The target is a RapZ C-terminal domain-containing protein from Corynebacterium.

Target sequence: MITIISIGKKYDQPQPCDIHLDATEWPTPPPGHRKADGRHPAIQTSVLTRNPIIFEHLLLTAQFAQRLAQEQDQVTVVIECSEGIHRSVAGAEALLAYVTELGEEATVFHRDLGRRSA

Starting nanobody, numbered sequentially rather than by an antibody scheme: QVQLQESGGGLVQAGGSLRLSCAASGNTDNINSMGWYRQAPGKEREFVASILISLGARYADSVKGRFTISRDNAKNTVYLQMNSLKPEDTAVYYCAVLKRGGGISSTAKRYWGQGTQVTVSS

Here is the predicted structure of the unmutated complex.
């Protein structure tokens, strides 16, 4: 079982995990899109495709998580950005899809998404 | 629930081409990706190609440059154009969709078609 958790540095500290990604320096979504969150396809596209290294890093992370899942029953991946709304959420959604395509059972949890200020 | 109908398999000589189709019907809500997998006799099912709505197409290394995945969103249909086919491409090809609920917590689920046979002769 792979569990993927998106978090914001603005809130509680990260829980213990096997893999930690820091998405704070990833591209931010354009101003016209900021009302949506990282579950929205337009946000995922704007954050994840402007720099091919980010996309490659997510694919390698999925492969590593799959490899760890052969060694242990639970694998926890934490993806972190500043507020836990856009970048880490987008990365977590993409990682969920990639590990599932590799044949692994996976869940996603957006820890801080419900904590957004108006 | 979602139902997948594959078509377009068959017998072709090496170097030839085939085009696979897969139409999704029934409950098509929350489809996040559509893709193709294949299974040769005595081997495990392996990833071939997928198309995610947000990130576009992705391919296994063994098929890059030869296969092209595309999607008709209005019809919930995915296609696999297979060019320069090799005997090693012989397999049952399975359509798959990945669905994920829209909540803050969810599990991704994969749904499978019945498969279509592709046979590439020397």
């Amino acid at each position: 079982m792979i569990t993927i958790i998106s978090i914001g540095k603005k809130y509680d500290q990260p829980q213990p995990c096997d893999i930690h990604l820091d998405a704070t320096e990833w591209p931010t979504p354009p101003p016209g899109h900021r009302k949506a969150d990282g579950r929205h396809p337009a946000i995922q596209t704007s954050v994840l495709t402007r720099n091919p290294i980010i996309f490659e890093h997510l694919l390698l992370t999925a492969q590593f998580a799959q490899r760890l899942a052969q060694e242990q029953d639970q694998v926890t991946v934490v993806i972190e950005c500043s507020e836990g709304i856009h970048r880490s959420v987008a990365g977590a959604e993409a990682l969920l899809a990639y590990v599932t395509e590799l044949g692994e059972e996976a869940t996603v949890f957006h820890r801080d998404l419900g904590r957004r200020s108006a | 629930q979602v139902q997948l109908q594959e078509s377009g398999g068959g017998l072709v000589q090496a170097g030839g081409s085939l085009r696979l189709s897969c139409a999704a019907s029934g409950n098509t809500d929350n489809i996040n990706s559509m893709g193709w997998y294949r299974q040769a006799p005595g081997k495990e099912r392996e990833f071939v190609a997928s198309i995610l709505i947000s990130l576009g197409a992705r391919y296994a290394d063994s098929v890059k440059g030869r296969f092209t995945i595309s999607r008709d969103n209005a019809k919930n249909t995915v296609y696999l154009q297979m060019n320069s086919l090799k005997p090693e491409d012989t397999a049952v090809y399975y359509c798959a969709v990945l669905k994920r609920g829209g909540g803050i917590s969810s599990t991704a689920k994969r749904y499978w078609g019945q498969g279509t046979q592709v046979t590439v002769s020397s």

All structures and binding outcomes described here are computed predictions, and none comes from an experiment.

## Arg58→Leu and Leu98→Pro

In the binder's CDR2, Arg58 lies against target Leu59 and Tyr98 and forms a salt bridge with Glu101. In CDR3, Leu98 touches target Ala97 and Thr100. The mutant with leucine and proline at these positions scores far below the starting nanobody, which remains the parent sequence. No reliable complex is predicted. Losing the charge pair or constraining the backbone with proline could each be responsible.

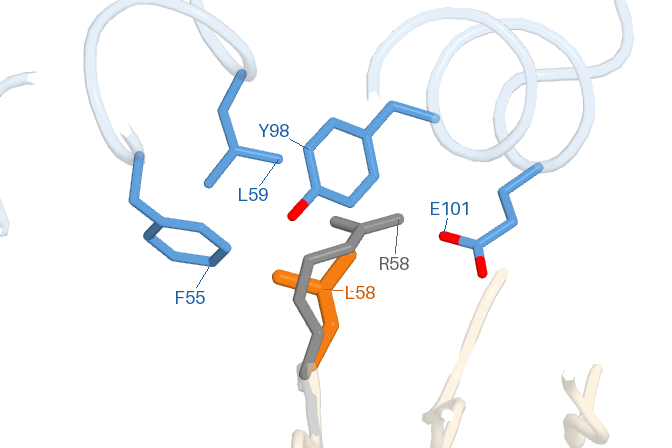
Arg58→Leu overlaid on the parent pose near target Phe55, Leu59, Tyr98 and Glu101, with the old side chain gray, the new one orange and target residues blue. The close-ups each come from a single predicted structure, whose polar contacts are dashed; only those that persist from model to model count as bonds in the text.

## Ser54→Glu

Binder Ser54 touches target Pro41 and hydrogen-bonds to Gln44 and, through its backbone, to Thr45. Glutamate here is favored by the calculation and enters the parent sequence. Glu54 hydrogen-bonds only to Thr45, while binder Leu52 gains contact with target Phe55 and Ala94 and some other contacts lapse. The benefit may come from a resettling of CDR2.

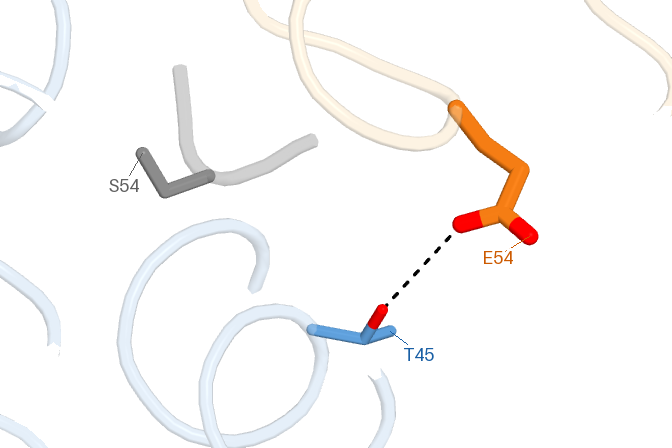
Ser54→Glu beside target Thr45, with the old binder overlaid on the new pose.

## Ser105→Val

Ser105 in CDR3 only grazes target Val108 and Phe109. With valine, the mutant scores level with the parent sequence and is not kept. Val105 rests against Phe109, but binder Gly103 loses a backbone hydrogen bond to target Arg39, so small effects may cancel.

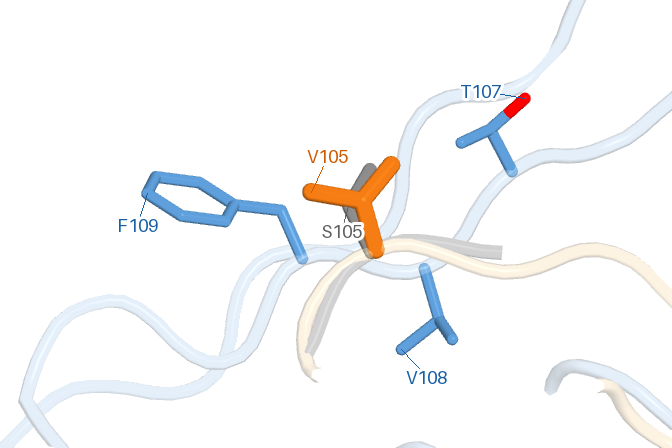
Ser105→Val with target Thr107, Val108 and Phe109.

## Ser50→Lys

Binder Ser50 hydrogen-bonds to target Glu101. The calculation strongly disfavors lysine in its place, so serine stays. The mutant has no dependable pose. Although lysine complements glutamate in charge, it is probably too long for this site.

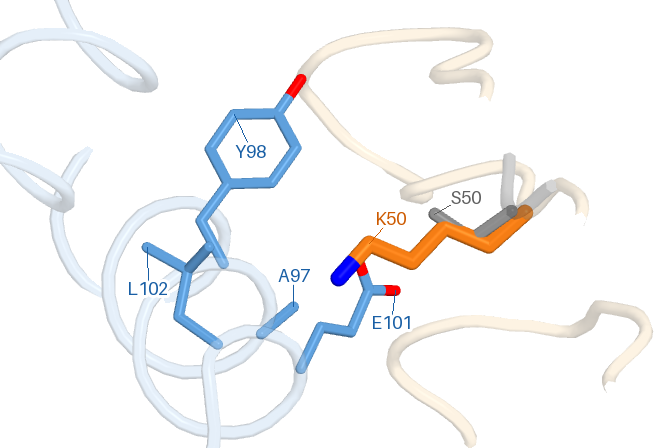
Ser50→Lys overlaid on the parent pose near target Ala97, Tyr98, Glu101 and Leu102.

## Thr107→Ser

The binder's Thr107 sits against the target's own Thr107. Serine, which lacks the methyl group, scores below the parent sequence and is dropped. The contact persists, though perhaps less snugly, and binder Leu55 separates from target Phe55.

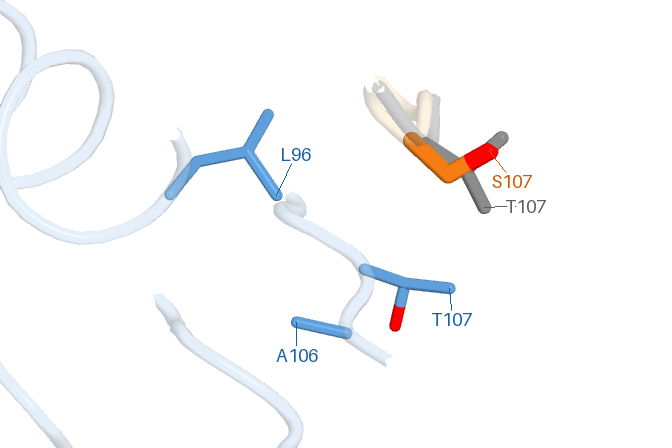
Binder Thr107→Ser with target Leu96, Ala106 and Thr107.

## Glu54→Ile

Binder Glu54 hydrogen-bonds to target Thr45. An isoleucine substitution is disfavored, and glutamate is retained. Ile54 still touches Thr45 but cannot bond to its hydroxyl through the side chain, suggesting that this spot suits a polar partner.

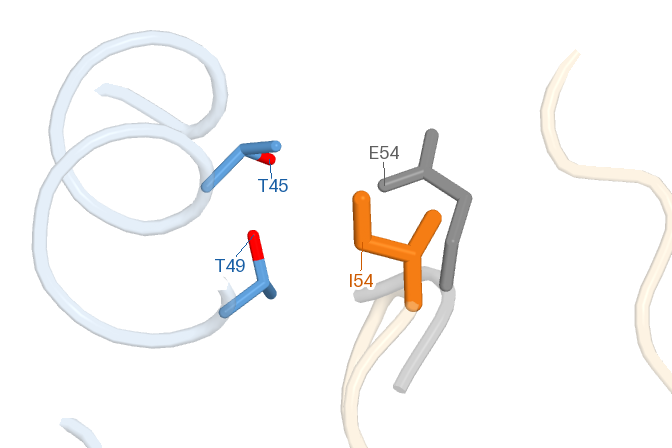
Glu54→Ile with target Thr45 and Thr49.

## Arg58→Asn and Ser105→Phe

Binder Arg58 pairs with target Glu101 and lies along Leu59 and Tyr98, while binder Ser105 skims target Val108 and Phe109. This mutant scores far below the parent sequence and is discarded. Phe105 meets Phe109, but Asn58 reaches only Leu59. The missing salt bridge is a likely cause, although the substitutions are not tested separately.

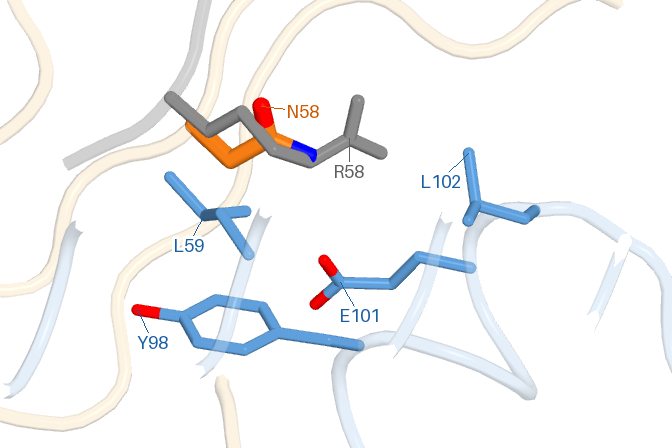
Arg58→Asn with target Leu59, Tyr98, Glu101 and Leu102.

## Asn32→Gln, Gly56→Ile, Ser105→Val and Ser106→Ala

Asn32 in CDR1 bonds to the backbone of target Glu93 and touches Ala97. Binder Gly56 and Ser106 use their backbones to bond to target Tyr98 and Val108, respectively, and Ser105 makes little contact. The calculation favors the combination, and all four substitutions join the parent sequence.

Gln32 reaches the Glu93 side chain, Ile56 covers target Thr49 and Phe55, and Val105 meets target Phe109. Ala106 keeps the backbone bond, which needs no hydroxyl. Since Val105 alone made no difference, the gain probably involves the other substitutions.

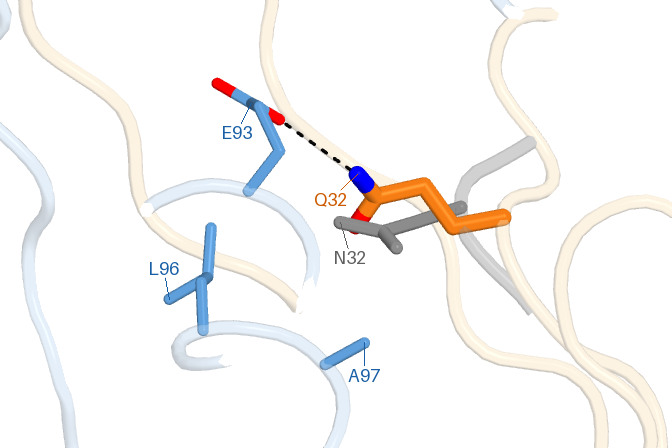
Asn32→Gln with target Glu93, Leu96 and Ala97.

## Ser50→Thr and Arg58→Gly

Both binder residues engage target Glu101, and Arg58 also touches target Leu59 and Tyr98. The mutant is heavily disfavored and goes no further. Thr50 preserves the hydrogen bond, whereas Gly58 makes no lasting contact, which again points to the loss of arginine.

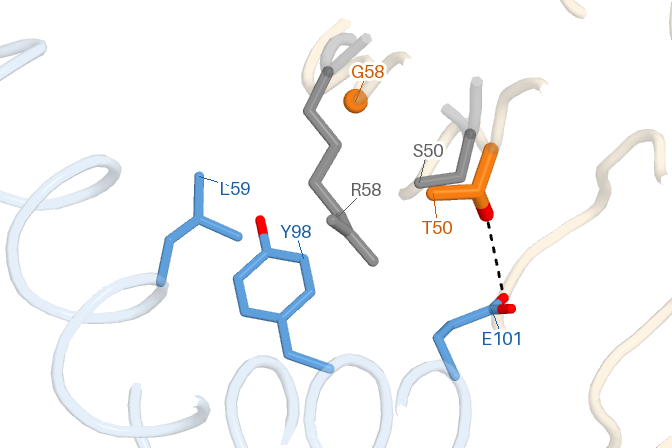
Arg58→Gly and Ser50→Thr with target Leu59, Tyr98 and Glu101.

## Ser33→Ile and Leu98→Val

Binder Ser33 hydrogen-bonds to target Glu101, and binder Leu98 rests on target Ala97 and Thr100. Together, the substitutions score above the parent sequence and are carried forward. Ile33 spreads over target Ala97, Tyr98 and Glu101, while Val98 contacts Thr100 and Glu101. Covering this helix face with nonpolar groups may outweigh the lost bond, since Glu101 has other polar partners.

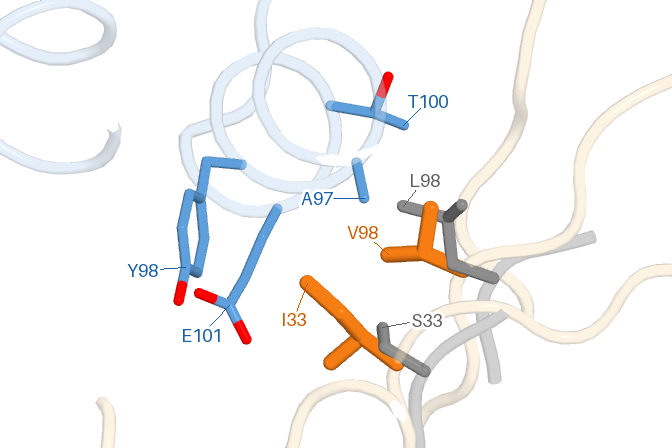
Leu98→Val and Ser33→Ile with target Ala97, Tyr98, Thr100 and Glu101.

## Ser50→Arg, Leu52→Val, Ile53→Val and Arg110→Ser

In CDR2, Ser50 bonds to target Glu101, Leu52 touches target Tyr98, and Ile53 meets target Gln44 and Thr45. Arg110 in CDR3 bonds to the Glu101 backbone. The mutant scores far below the parent sequence, which stands.

Arg50 forms a salt bridge with Glu101, both valines find contacts, and Ser110 bonds to the backbone of target Thr100. However, binder Arg58 leaves target Leu59. As with lysine, a long residue at position 50 may crowd its neighbors, though the other substitutions could contribute.

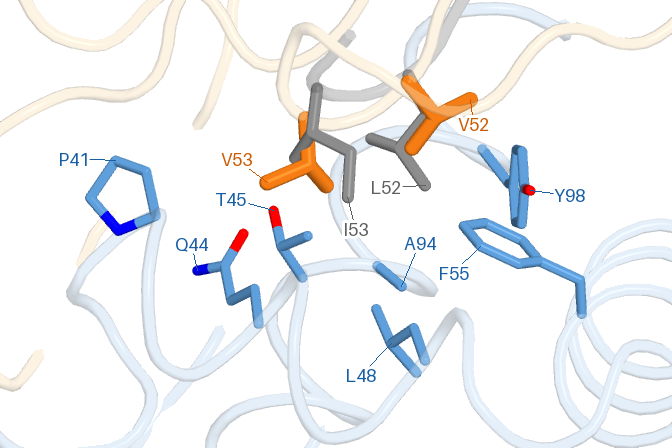
Ile53→Val and Leu52→Val with target residues including Pro41, Gln44, Phe55 and Tyr98.

## Ile104→Gln and Ala106→Tyr

Binder Ile104 nestles among target Phe109, His110 and Leu113. Its backbone pairs with that of His110, as binder Ala106 does with target Val108. The calculation is about indifferent to these substitutions, and neither is adopted.

Both backbone bonds survive. Gln104 gives up some packing but bonds to the target backbone at His110 and Arg111. Tyr106 lies against target Leu96 and Val108 and bonds to Glu93 and His110. These additions may merely offset the lost packing and the cost of burying polar groups.

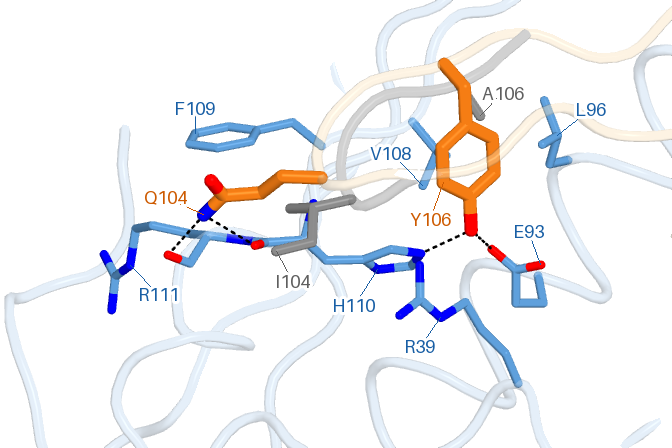
Ala106→Tyr and Ile104→Gln with target residues including Glu93, Val108, Phe109 and His110.

## Ile33→Leu and Leu55→Pro

Binder Ile33 covers target Ala97, Tyr98 and Glu101, and binder Leu55 touches target Thr49. This mutant scores about even with the parent sequence, which is unchanged. Both new residues keep the same partners, and binder Ile56 picks up target Leu48. These sites appear to tolerate other nonpolar shapes.

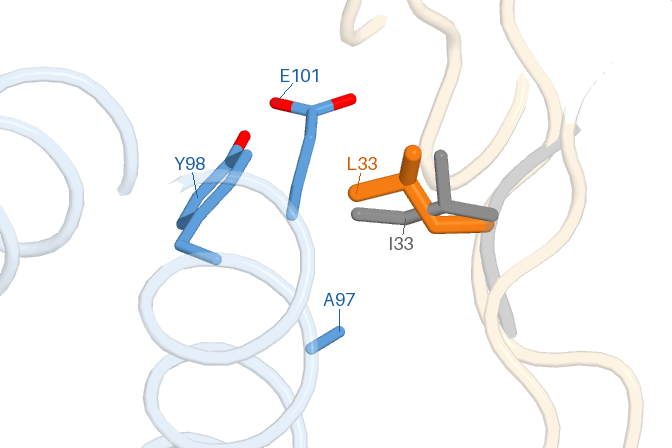
Ile33→Leu with target Ala97, Tyr98 and Glu101.

## Arg100→Tyr

Arg100 in CDR3 makes a salt bridge with target Glu93. Tyrosine is disfavored, so arginine remains. Tyr100 hydrogen-bonds to Glu93 and touches target Leu96, but binder Gln32 and Gly103 lose bonds to target Glu93 and Arg39, respectively. A neutral hydrogen bond seems an incomplete replacement for the charge pair.

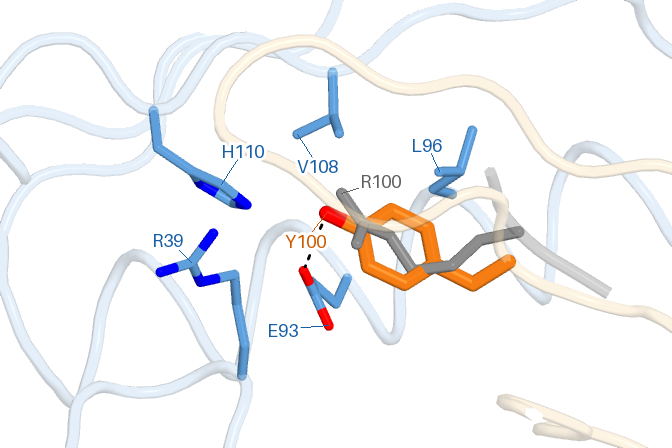
Arg100→Tyr with target residues including Arg39, Glu93 and Leu96.

## Val98→Ile, Ile104→Ser, Val105→Ile and Arg110→Ala

All four positions are in CDR3. Val98 and Arg110 meet the target helix around Glu101, while Ile104 and Val105 hold the target strand around Phe109. The calculation strongly disfavors the mutant, and it is set aside. The binder shifts, leaving none of the new residues in stable contact. Removing the Ile104 and Arg110 side chains plausibly loosens the loop, but no single substitution can be blamed.

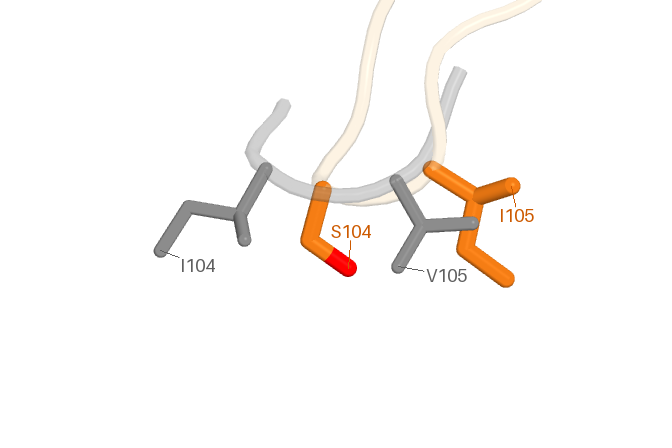
Ile104→Ser and Val105→Ile, with the old binder overlaid on the new pose and no target residue near enough to draw.

## Gly103→Trp and Val105→Trp

The backbone of binder Gly103 bonds to target Arg39, and binder Val105 leans on target Phe109. With tryptophan at both positions, the mutant scores below the parent sequence and is not retained. Trp105 finds no additional partner, and Trp103 loses the bond, only brushing the target. The loop may depend on glycine's flexibility.

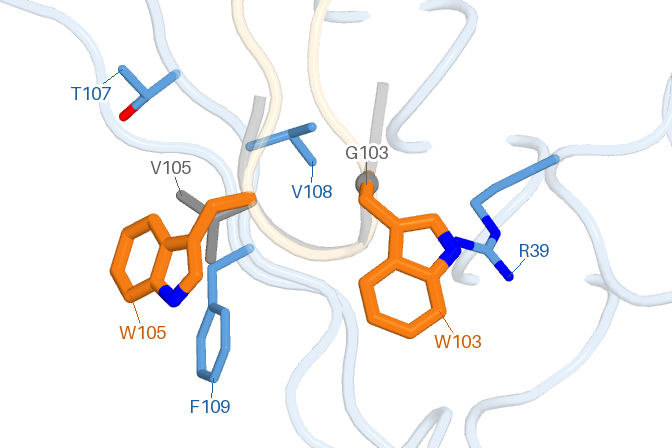
Val105→Trp and Gly103→Trp with target Arg39, Thr107, Val108 and Phe109.

## Gly103→Ser, Ile104→Val, Lys109→Asn and Arg110→His

In CDR3, Gly103 bonds to target Arg39, and Ile104 contacts target Phe109, His110 and Leu113. Binder Lys109 scarcely reaches target Thr100, and binder Arg110 bonds to the backbone of target Glu101. The combination is disfavored, leaving the parent sequence in place.

Ser103 loses the Arg39 bond, and Val104 keeps its backbone pairing but not its packing. Asn109 stays peripheral, while His110 bonds to the Thr100 backbone instead. The losses at 103 and 104 are a plausible explanation.

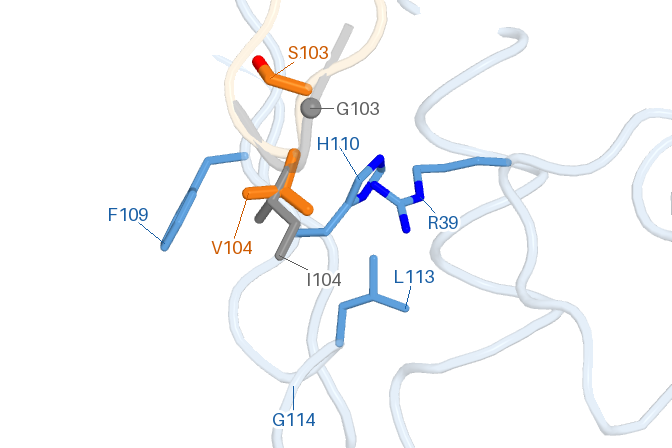
Ile104→Val and Gly103→Ser with target residues including Arg39, Phe109, His110 and Leu113.

## What the predictions favor

The best design carries Asn32→Gln, Ser33→Ile, Ser54→Glu, Gly56→Ile, Leu98→Val, Ser105→Val and Ser106→Ala. It scores far above the starting nanobody, and its interface is predicted with confidence.

Final sequence: QVQLQESGGGLVQAGGSLRLSCAASGNTDNIQIMGWYRQAPGKEREFVASILIELIARYADSVKGRFTISRDNAKNTVYLQMNSLKPEDTAVYYCAVVKRGGGIVATAKRYWGQGTQVTVSS

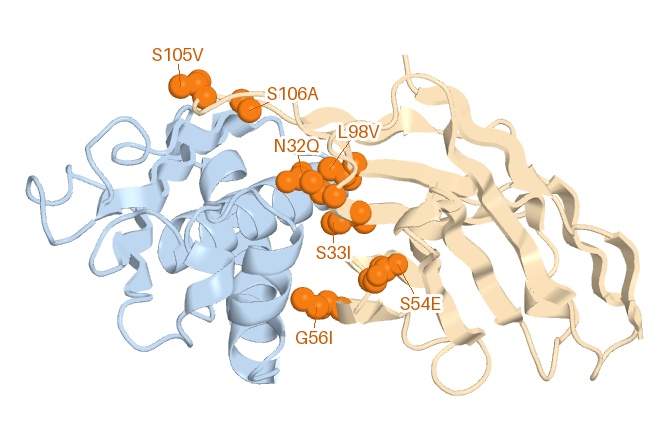
The final complex, with the target pale blue, the binder pale orange and side chains that differ from the start as orange spheres.

On the target helix bearing Glu93 and Glu101, the predictions favor nonpolar cover flanked by positive charges. Binder Arg100 and Arg58 pair with these glutamates, supported by hydrogen bonds from Gln32 and a small Ser50. Aliphatic residues at binder positions 33 and 98 cover the helix face.

Along the target strand from Thr107 to His110, they favor backbone pairing through binder positions 104 and 106, with packing from binder Ile104 and Thr107. In CDR2, Ile56 supplies nonpolar contact with target Thr49 and Phe55. Glutamate is preferred to serine or isoleucine at binder position 54, although it has no steady contact in the final model to explain this.

The changes to avoid are replacing binder Arg58 or Arg100, placing a long basic residue at 50, and trimming Thr107 to serine. Mutants lacking Gly103 or Arg110 are also disfavored, though that evidence, like that for Arg58, comes only from combined substitutions.